# Replacements in an antibody Fv against a PadR family regulator

The target is a DNA-binding PadR family transcriptional regulator from Sphingobacteriaceae.

Target sequence: MIAISKDLIAASSIPIILSTLIQGESYGYEIIKKIKEVTNERLLYSDGTLYPVLRKLEDKELIISEWRIADNDKRRRYYQITAKGLEYLKAERLSWQFMNELLNTLWTPLSHT

Starting Fv, numbered sequentially along each chain: VH: DVQLQESGPSLVKPSQTLSLTCSVTGDSVKYYIWSWIRKFPGNRLEYMGYVLGEGTAKYNPSLKSRISITRDTSKNQYYLDLNSVTTEDTATYYCANLTQGYWGQGTLVTVSA VL: DIVLTQSPATLSVTPGNSVSLSCRASQSIEDRLHWYQQKSHESPRLLIKFADELMSGIPSRFSGSGSGTDFTLSINSVETEDFGMYFCQQLYERPWTFGGGTKLEIK

A model of the two together, with the target as the first chain:
């Protein structure tokens, strides 16, 4: 069982949260739930962690948000990735791929475990 | 740096269509959320709507059937069309990106017979 | 629509004194409130994002506070360049709306 350090969580929050929006719009609770499921509960975002990142993404115009009205007057704030956000995420993927390749090169004796 | 400049007629007759152009320099129109705002005599500001770089637009419901906001990425411009104007549409019109704080200089449009 | 009520409508102040401008929302808008300054014959200038985040290039004598429905723009030691109109804007729910403004003028 591998714990993820706070520094790695902080460094990866933007690309992780943006990536949850590639397939369509979503809302905060659903974003947290999706990340929890994909990581088998190894990465748990609180509201105190998620919403500051979402605000930063909106401020950079990488996402936009809008209230949706569900049946019985239930309202949720939905977030969707913008064209600028998709371009940003493409660049982030290349950066993370480079870093992974670099580390794998340096870890060669360790990477098979 | 990003700069915005409005252009179009300063006088429009009632029942006609008010058409304005916002020219953007310093970055691509596809990277931001582009808004139109107007300021009435008496200093009241009204948010009119926006267009995304990929062409999706959302409008203030008070203008819903009269307004169209579009963009042309090849010219790096976006546009306001306001149909069926009346003297109540007399205002200074601004193009803007509200999140980044970019505003045009404003253009006064008077609607009168 | 979310109504933003700014008070006072006009605020007269001697340069060097400090002031506070109020913006009250008709419902909670969390912290999704921006503050603008507009001087005569100029475009609006964004001062503060999200209630309390000062924009780059804005003097530190400006600050914002509040959340929910009650918001305050504070100017410590007002300078002559600060006179003009101040508007709040909510970005909580479309259509985005502006307050009616506060005129800051020399006493």
């Amino acid at each position: 069982m591998i714990a993820i350090s706070k520094d790695l969580i902080a460094a990866s929050s933007i690309p992780i949260i943006l990536s949850t929006l590639i397939q369509g719009e979503s809302y905060g609770y659903e974003i947290i739930k999706k990340i929890k499921e994909v990581t088998n509960e190894r990465l748990l975002y609180s509201d105190g962690t998620l919403y500051p990142v979402l605000r930063k993404l909106e401020d950079k115009e990488l996402i936009i948000s809008e209230w949706r009205i569900a049946d019985n007057d239930k309202r949720r704030r939905y977030y969707q990735i913008t064209a600028k956000g998709l371009e940003y995420l493409k660049a982030e993927r290349l950066s993370w791929q480079f870093m992974n390749e670099l580390l794998n090169t340096l870890w060669t004796p360790l990477s098979h475990t | 740096d990003v700069q915005l400049q409005e252009s179009g007629p300063s006088l429009v007759k009632p029942s006609q269509t008010l058409s304005l152009t916002c020219s953007v320099t310093g970055d691509s129109v596809k990277y931001y959320i582009w808004s139109w705002i107007r300021k009435f005599p008496g200093n009241r500001l009204e948010y009119m709507g926006y267009v995304l770089g990929e062409g999706t637009a959302k409008y203030n419901p008070s203008l819903k059937s009269r307004i169209s906001i579009t963009r042309d990425t090849s010219k790096n411009q976006y546009y306001l069309d306001l149909n069926s104007v009346t003297t109540e549409d007399t205002a200074t019109y601004y193009c803007a990106n509200l999140t980044q704080g970019y505003w045009g200089q404003g253009t006064l449009v008077t609607v009168s017979a | 629509d979310i109504v933003l009520t700014q008070s006072p409508a006009t605020l007269s102040v001697t340069p060097g004194n400090s002031v506070s401008l109020s913006c009250r929302a008709s419902q909670s808008i969390e912290d999704r409130l921006h503050w603008y300054q507009q001087k005569s014959h100029e475009s609006p200038r964004l001062l503060i994002k999200f209630a309390d985040e000062l924009m780059s290039g804005i003097p530190s004598r400006f600050s914002g506070s509040g959340s929910g429905t009650d918001f305050t723009l504070s100017i410590n030691s007002v300078e002559t360049e600060d006179f003009g109109m101040y508007f709040c804007q909510q970005l909580y729910e479309r259509p985005w709306t502006f307050g009616g403004g506060t005129k800051l003028e020399i006493k």

Every structure and binding outcome here comes from computation rather than measurement.

## Trial 1: heavy I33→V and light R32→K

Heavy I33, in CDR-H1, rests against target E61 and I64, and its backbone hydrogen-bonds to E61. Light R32, in CDR-L1, forms a salt bridge with target E58 and lies against target R77. Carrying both replacements, the binder is predicted to bind far worse, and the starting Fv remains the working design.

No reliable pose emerges. Valine is smaller than isoleucine and lysine lacks arginine's flat guanidinium group, so either seemingly conservative change could be responsible.

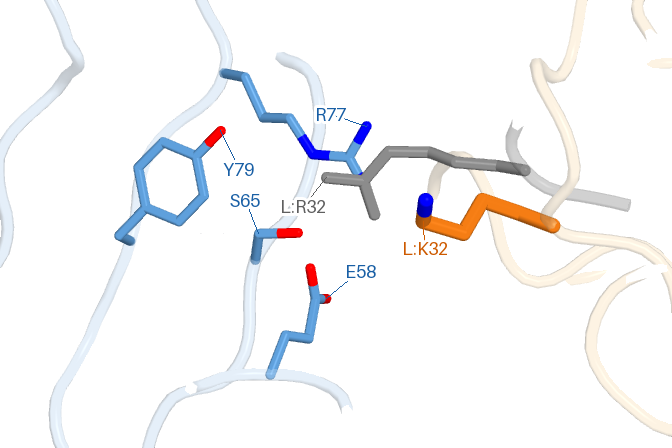
Light R32→K beside target E58 and R77, with the old side chain gray, the new one orange and target residues blue. These views use one predicted model apiece and draw its polar contacts as dashes; the text counts only contacts that most of the models share.

## Trial 2: heavy K30→F and heavy T99→S

Heavy K30, in CDR-H1, only grazes target A83. Heavy T99, in CDR-H3, contacts target D59 and E61 and hydrogen-bonds to the latter. The pair is a predicted gain for binding, and both enter the working design.

F30 settles against A83, a plausible hydrophobic match. S99 keeps a hydroxyl and the bond to E61, while heavy Y31 gains a hydrogen bond to target E87. The credit cannot be divided between the replacements.

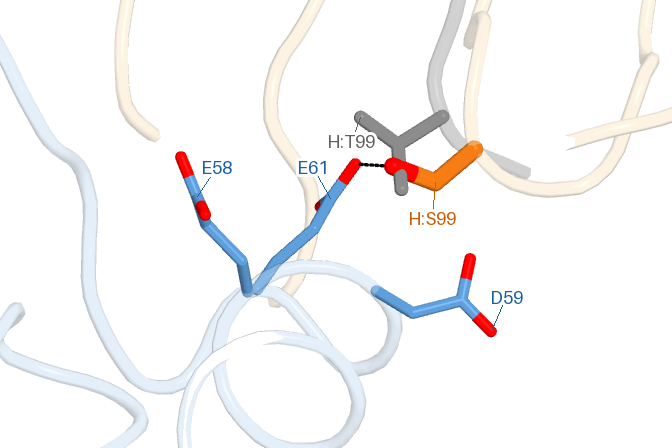
Heavy T99→S with target E58, D59 and E61.

## Trial 3: light F50→Y

Light F50, in CDR-L2, lies against target R55. In the presence of F50→Y, modelled binding appears enhanced, so the tyrosine is kept.

The ring still meets R55, and heavy Y31 loses contact with target E87. The contacts do not explain the gain, though a hydroxyl may suit this charged helix.

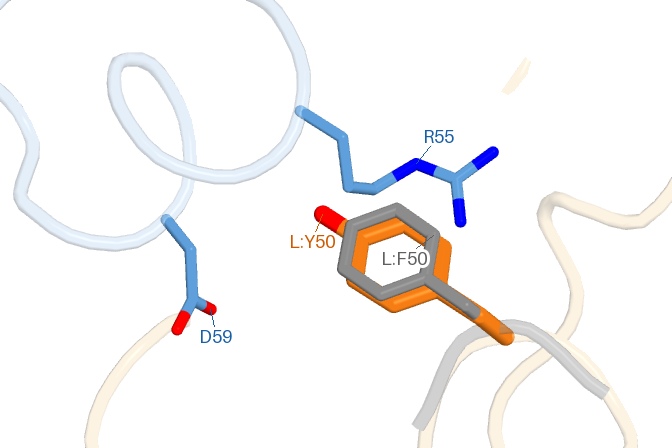
Light F50→Y with target R55 and D59.

## Trial 4: heavy E54→F and heavy Q100→H

Heavy E54, in CDR-H2, touches target A83, and heavy Q100, in CDR-H3, hydrogen-bonds to the backbone of target D59. Evaluated together, the replacements hurt predicted binding and are dropped.

F54 contacts target T82 and A83, while H100 trades the hydrogen bond for contact with target E61. Light R94 also loses its bond to the target S65 backbone. The added packing may not repay the lost polar contacts.

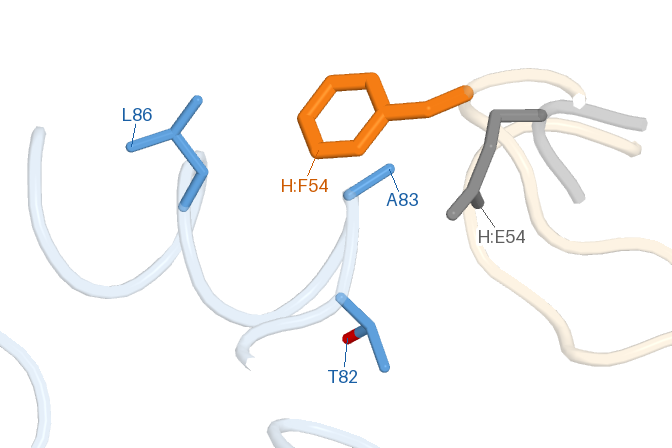
Heavy E54→F with target T82, A83 and L86.

## Trial 5: light R32→L and light E53→D

Light R32 bridges to target E58, close to the positive target residues R55 and R77. Light E53, in CDR-L2, pairs with R55. With both replacements applied, binding is expected to be sharply reduced, and neither is retained.

The model finds no dependable pose. Leucine cannot form a salt bridge and aspartate has less reach than glutamate, so two charge pairs may be at risk.

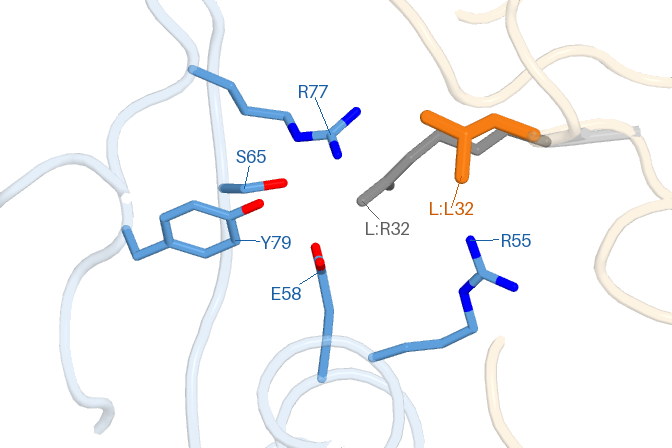
Light R32→L with target R55, E58 and R77.

## Trial 6: heavy F30→H and light E93→F

Heavy F30 rests on target A83 and E87. Light E93, in CDR-L3, lies against target W67 and forms a salt bridge with target R75. Carrying this pair, the binder is predicted to bind much worse than the working design, which stands.

Its placement on the target becomes uncertain. Phenylalanine cannot balance R75's charge, and histidine is a more polar neighbor for A83; either could contribute.

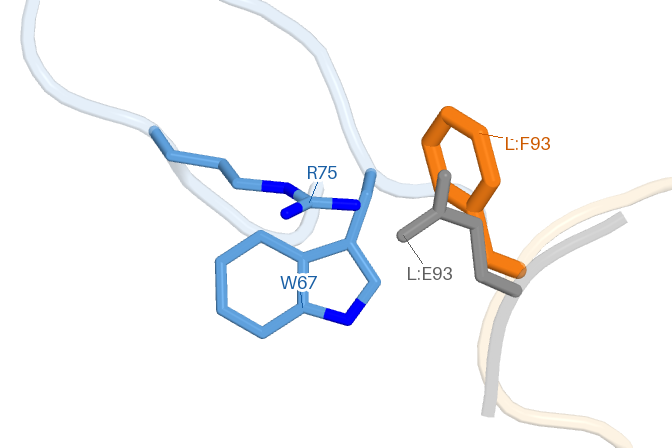
Light E93→F with target W67 and R75.

## Trial 7: heavy Y31→L

Heavy Y31, in CDR-H1, leans on target K84 and hydrogen-bonds to it through the backbone. Y31→L is roughly binding-neutral in the prediction, and the tyrosine stays.

L31 only brushes target E61 and K84, while light Y50 picks up contact with target D59. Giving up the K84 contacts at no evident cost suggests that they contribute little.

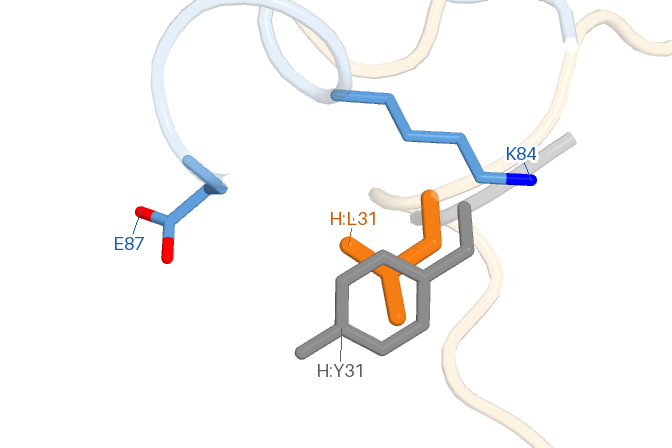
Heavy Y31→L with target K84 and E87.

## Trial 8: heavy Y50→K and light Y92→P

Heavy Y50, in CDR-H2, sits just within reach of target I64. Light Y92, in CDR-L3, lies against target W67 and makes backbone hydrogen bonds to W67 and target R77. In the presence of both replacements, computed binding appears greatly diminished, so they are discarded.

K50 finds no lasting partner, and P92 merely skims target S65. Proline lacks a backbone NH and constrains the loop, making it the likelier culprit, although it is not tested alone.

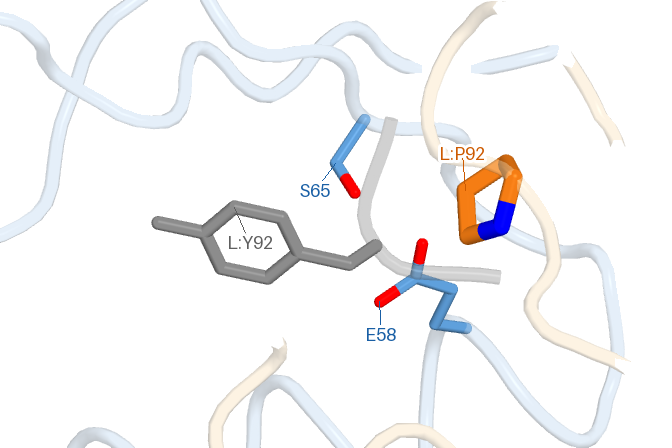
Light Y92→P with target E58 and S65, the old binder laid onto the new pose.

## Trial 9: light K49→R

Light K49, a framework residue, forms a salt bridge with target D59. Evaluated alone, K49→R hurts predicted binding, and the lysine remains.

R49 keeps the bridge, packs against D59 and hydrogen-bonds to its backbone, so its own contacts do not explain the loss. One possible cost is that acidic light E53 now sits close to D59.

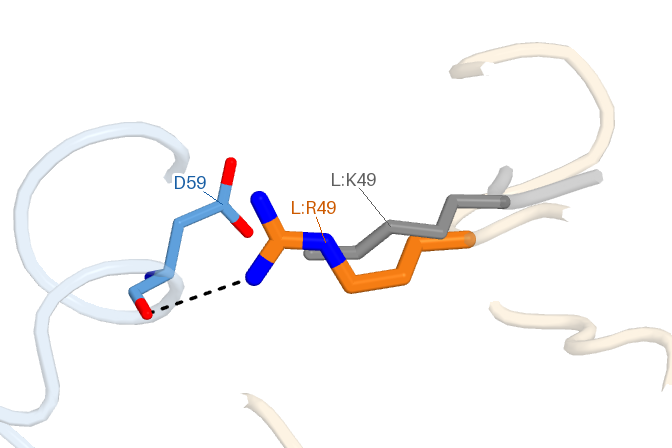
Light K49→R with target D59.

## Trial 10: heavy Y32→R and light K49→N

Heavy Y32, in CDR-H1, has only glancing contact with target E61, and light K49 pairs with target D59. With these replacements applied, binding is predicted to be reduced, and the working design is unchanged.

R32 gains a salt bridge with E61 but approaches the like charge of target K84. N49 offers D59 only a neutral hydrogen bond. That repulsion or the lost charge pair may outweigh the new bridge.

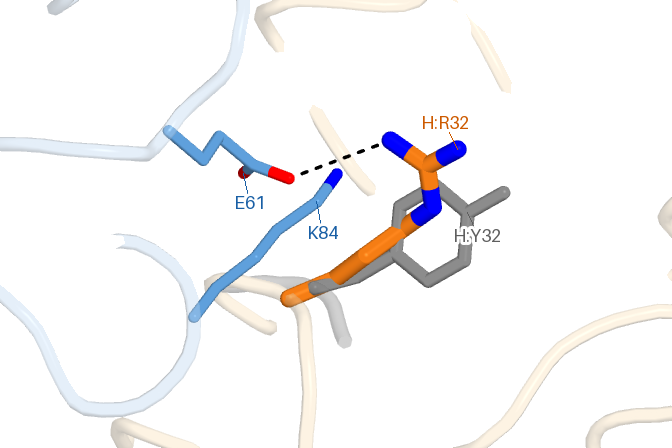
Heavy Y32→R with target E61 and K84.

## Trial 11: heavy L52→V

Heavy L52, in CDR-H2, rests against target I64. Carrying L52→V, the binder is expected to bind worse than the working design, so leucine is retained.

V52 makes no consistent contact with the target. Valine is probably too short to reach I64, a hydrophobic foothold on a largely charged surface.

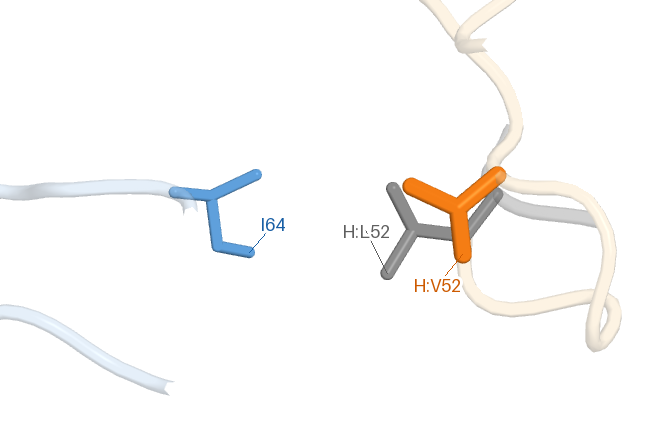
Heavy L52→V with target I64.

## Trial 12: heavy N97→H and light Y50→S

Heavy N97, in CDR-H3, hydrogen-bonds to target E61, and light Y50 lies against target R55. The pair is a large predicted loss for binding and is set aside.

H97 hardly reaches E61. S50 hydrogen-bonds to R55 but offers no ring to pack against it, and neighboring light K49 loses its bridge to target D59. The damage may therefore involve both chains.

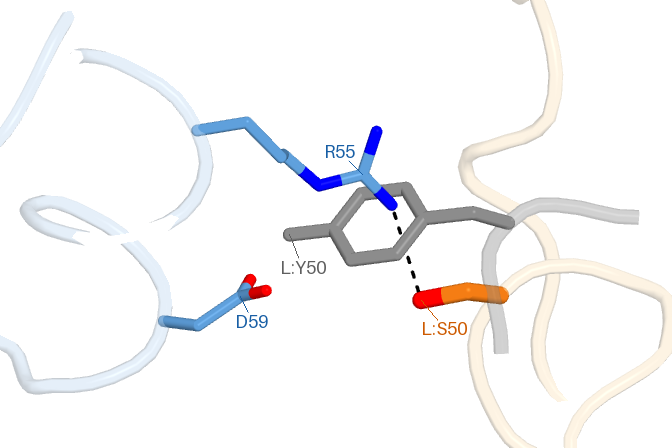
Light Y50→S with target R55 and D59.

## Trial 13: light R94→G

Light R94, in CDR-L3, forms a salt bridge with target E66 and hydrogen-bonds to the target S65 backbone. In the presence of R94→G, modelled binding appears diminished, and the arginine stays.

G94 has no stable contact with the target. Heavy Y50 gains a hydrogen bond to E66, but this apparently cannot make up for the arginine. Glycine may also loosen the loop.

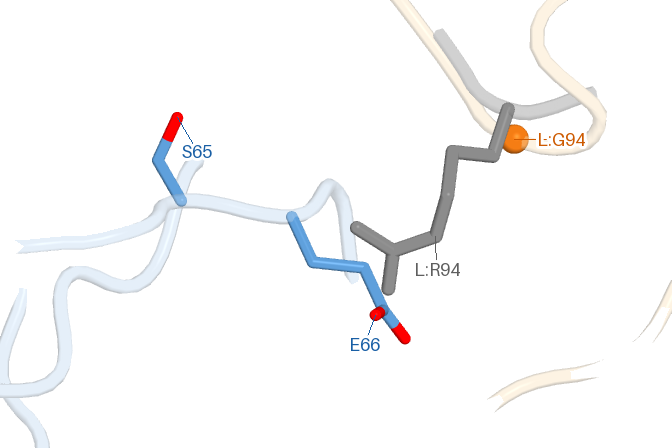
Light R94→G with target S65 and E66.

## Trial 14: heavy Q100→F and light L91→R

Heavy Q100 hydrogen-bonds to the target D59 backbone, while light L91, in CDR-L3, scarcely meets target R77. Evaluated together, the replacements help predicted binding, and both join the working design.

F100 packs against target K60 and E61, whose side-chain carbons can support a ring. The gain comes despite losing Q100's hydrogen bond and the salt bridge from heavy K58 to target E66. R91 has no regular partner on the target, so F100 is the more obvious explanation, but an indirect effect of R91 remains possible.

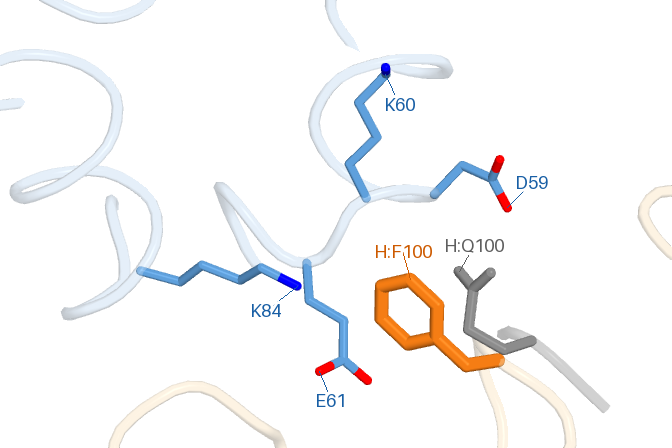
Heavy Q100→F with target D59, K60 and E61.

## Trial 15: light R32→E and light Y50→F

Light R32 pairs with target E58 while lying against target R77, and light Y50 contacts target R55 and D59. With both replacements applied, binding is expected to be reduced, so neither is carried forward.

E32 switches the salt bridge to R77, and light Y92 loses its backbone bond to that residue. F50 keeps the same partners but undoes trial 3's gain, so the charge reversal cannot be assigned the blame.

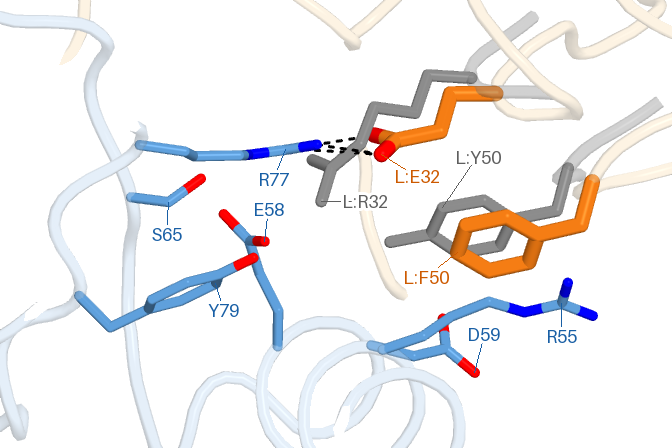
Light R32→E and Y50→F with target R55, E58, D59 and R77.

## Trial 16: heavy E54→D and light Y50→R

Heavy E54 now has no persistent target contact, while light Y50 rests on target R55 and D59. Carrying this pair, the binder is predicted to bind far worse, and the working design is kept.

No trustworthy pose results. A positive charge beside target R55 and light K49 seems the likelier problem, though E54→D is not excluded.

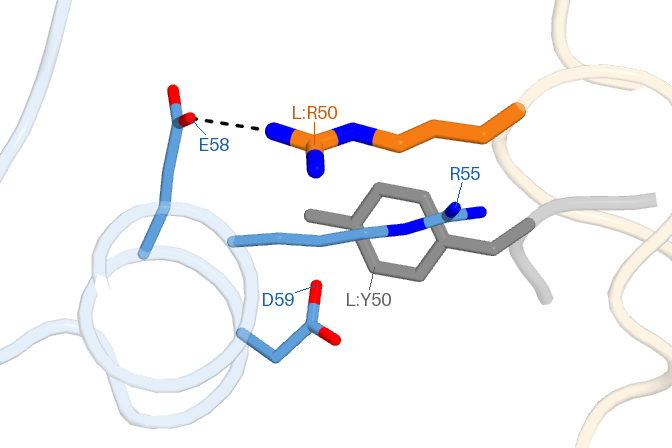
Light Y50→R with target R55, E58 and D59.

## The resulting design

The best design overall comes from trial 14 and carries heavy K30→F, T99→S and Q100→F with light F50→Y and L91→R. It is predicted to bind far better than the starting Fv, with a confidently modelled interface.

Final sequence: VH: DVQLQESGPSLVKPSQTLSLTCSVTGDSVFYYIWSWIRKFPGNRLEYMGYVLGEGTAKYNPSLKSRISITRDTSKNQYYLDLNSVTTEDTATYYCANLSFGYWGQGTLVTVSA VL: DIVLTQSPATLSVTPGNSVSLSCRASQSIEDRLHWYQQKSHESPRLLIKYADELMSGIPSRFSGSGSGTDFTLSINSVETEDFGMYFCQQRYERPWTFGGGTKLEIK

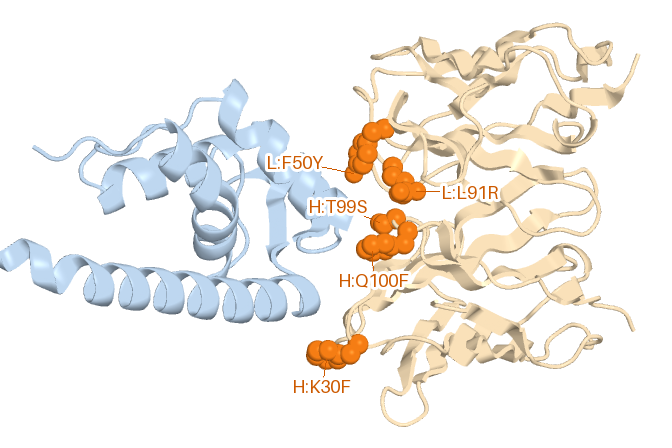
The whole final complex, with the target pale blue, the binder pale orange and side chains that differ from the start as orange spheres.

## What the predictions favor against this target

On the heavy chain, the predictions favor surrounding the target's E61 loop with hydrogen bonds from the I33 backbone and the small polar side chains N97 and S99. Hydrophobic residues flank them: F100 against target K60 and E61, F30 against target A83, and I33 at target I64, where L52 is also preferred to the shorter valine. Heavy position 31 tolerates leucine.

On the light chain, they favor matched charges: D31 with target R55, R32 with target E58, K49 with target D59, E93 with target R75 and R94 with target E66. Tyrosine suits position 50 beside the target's R55 helix, and Y92 supplies a ring for target W67 and backbone bonds to the target's strands.

Single replacements argue against shortening heavy L52, removing the light R94 side chain or exchanging light K49 for arginine. Paired replacements warn, less certainly, against altering light R32 or E93, disturbing heavy I33 or N97, putting proline at light 92 and giving up the ring at light 50. Preserving a charge or adding contacts does not by itself improve predicted binding.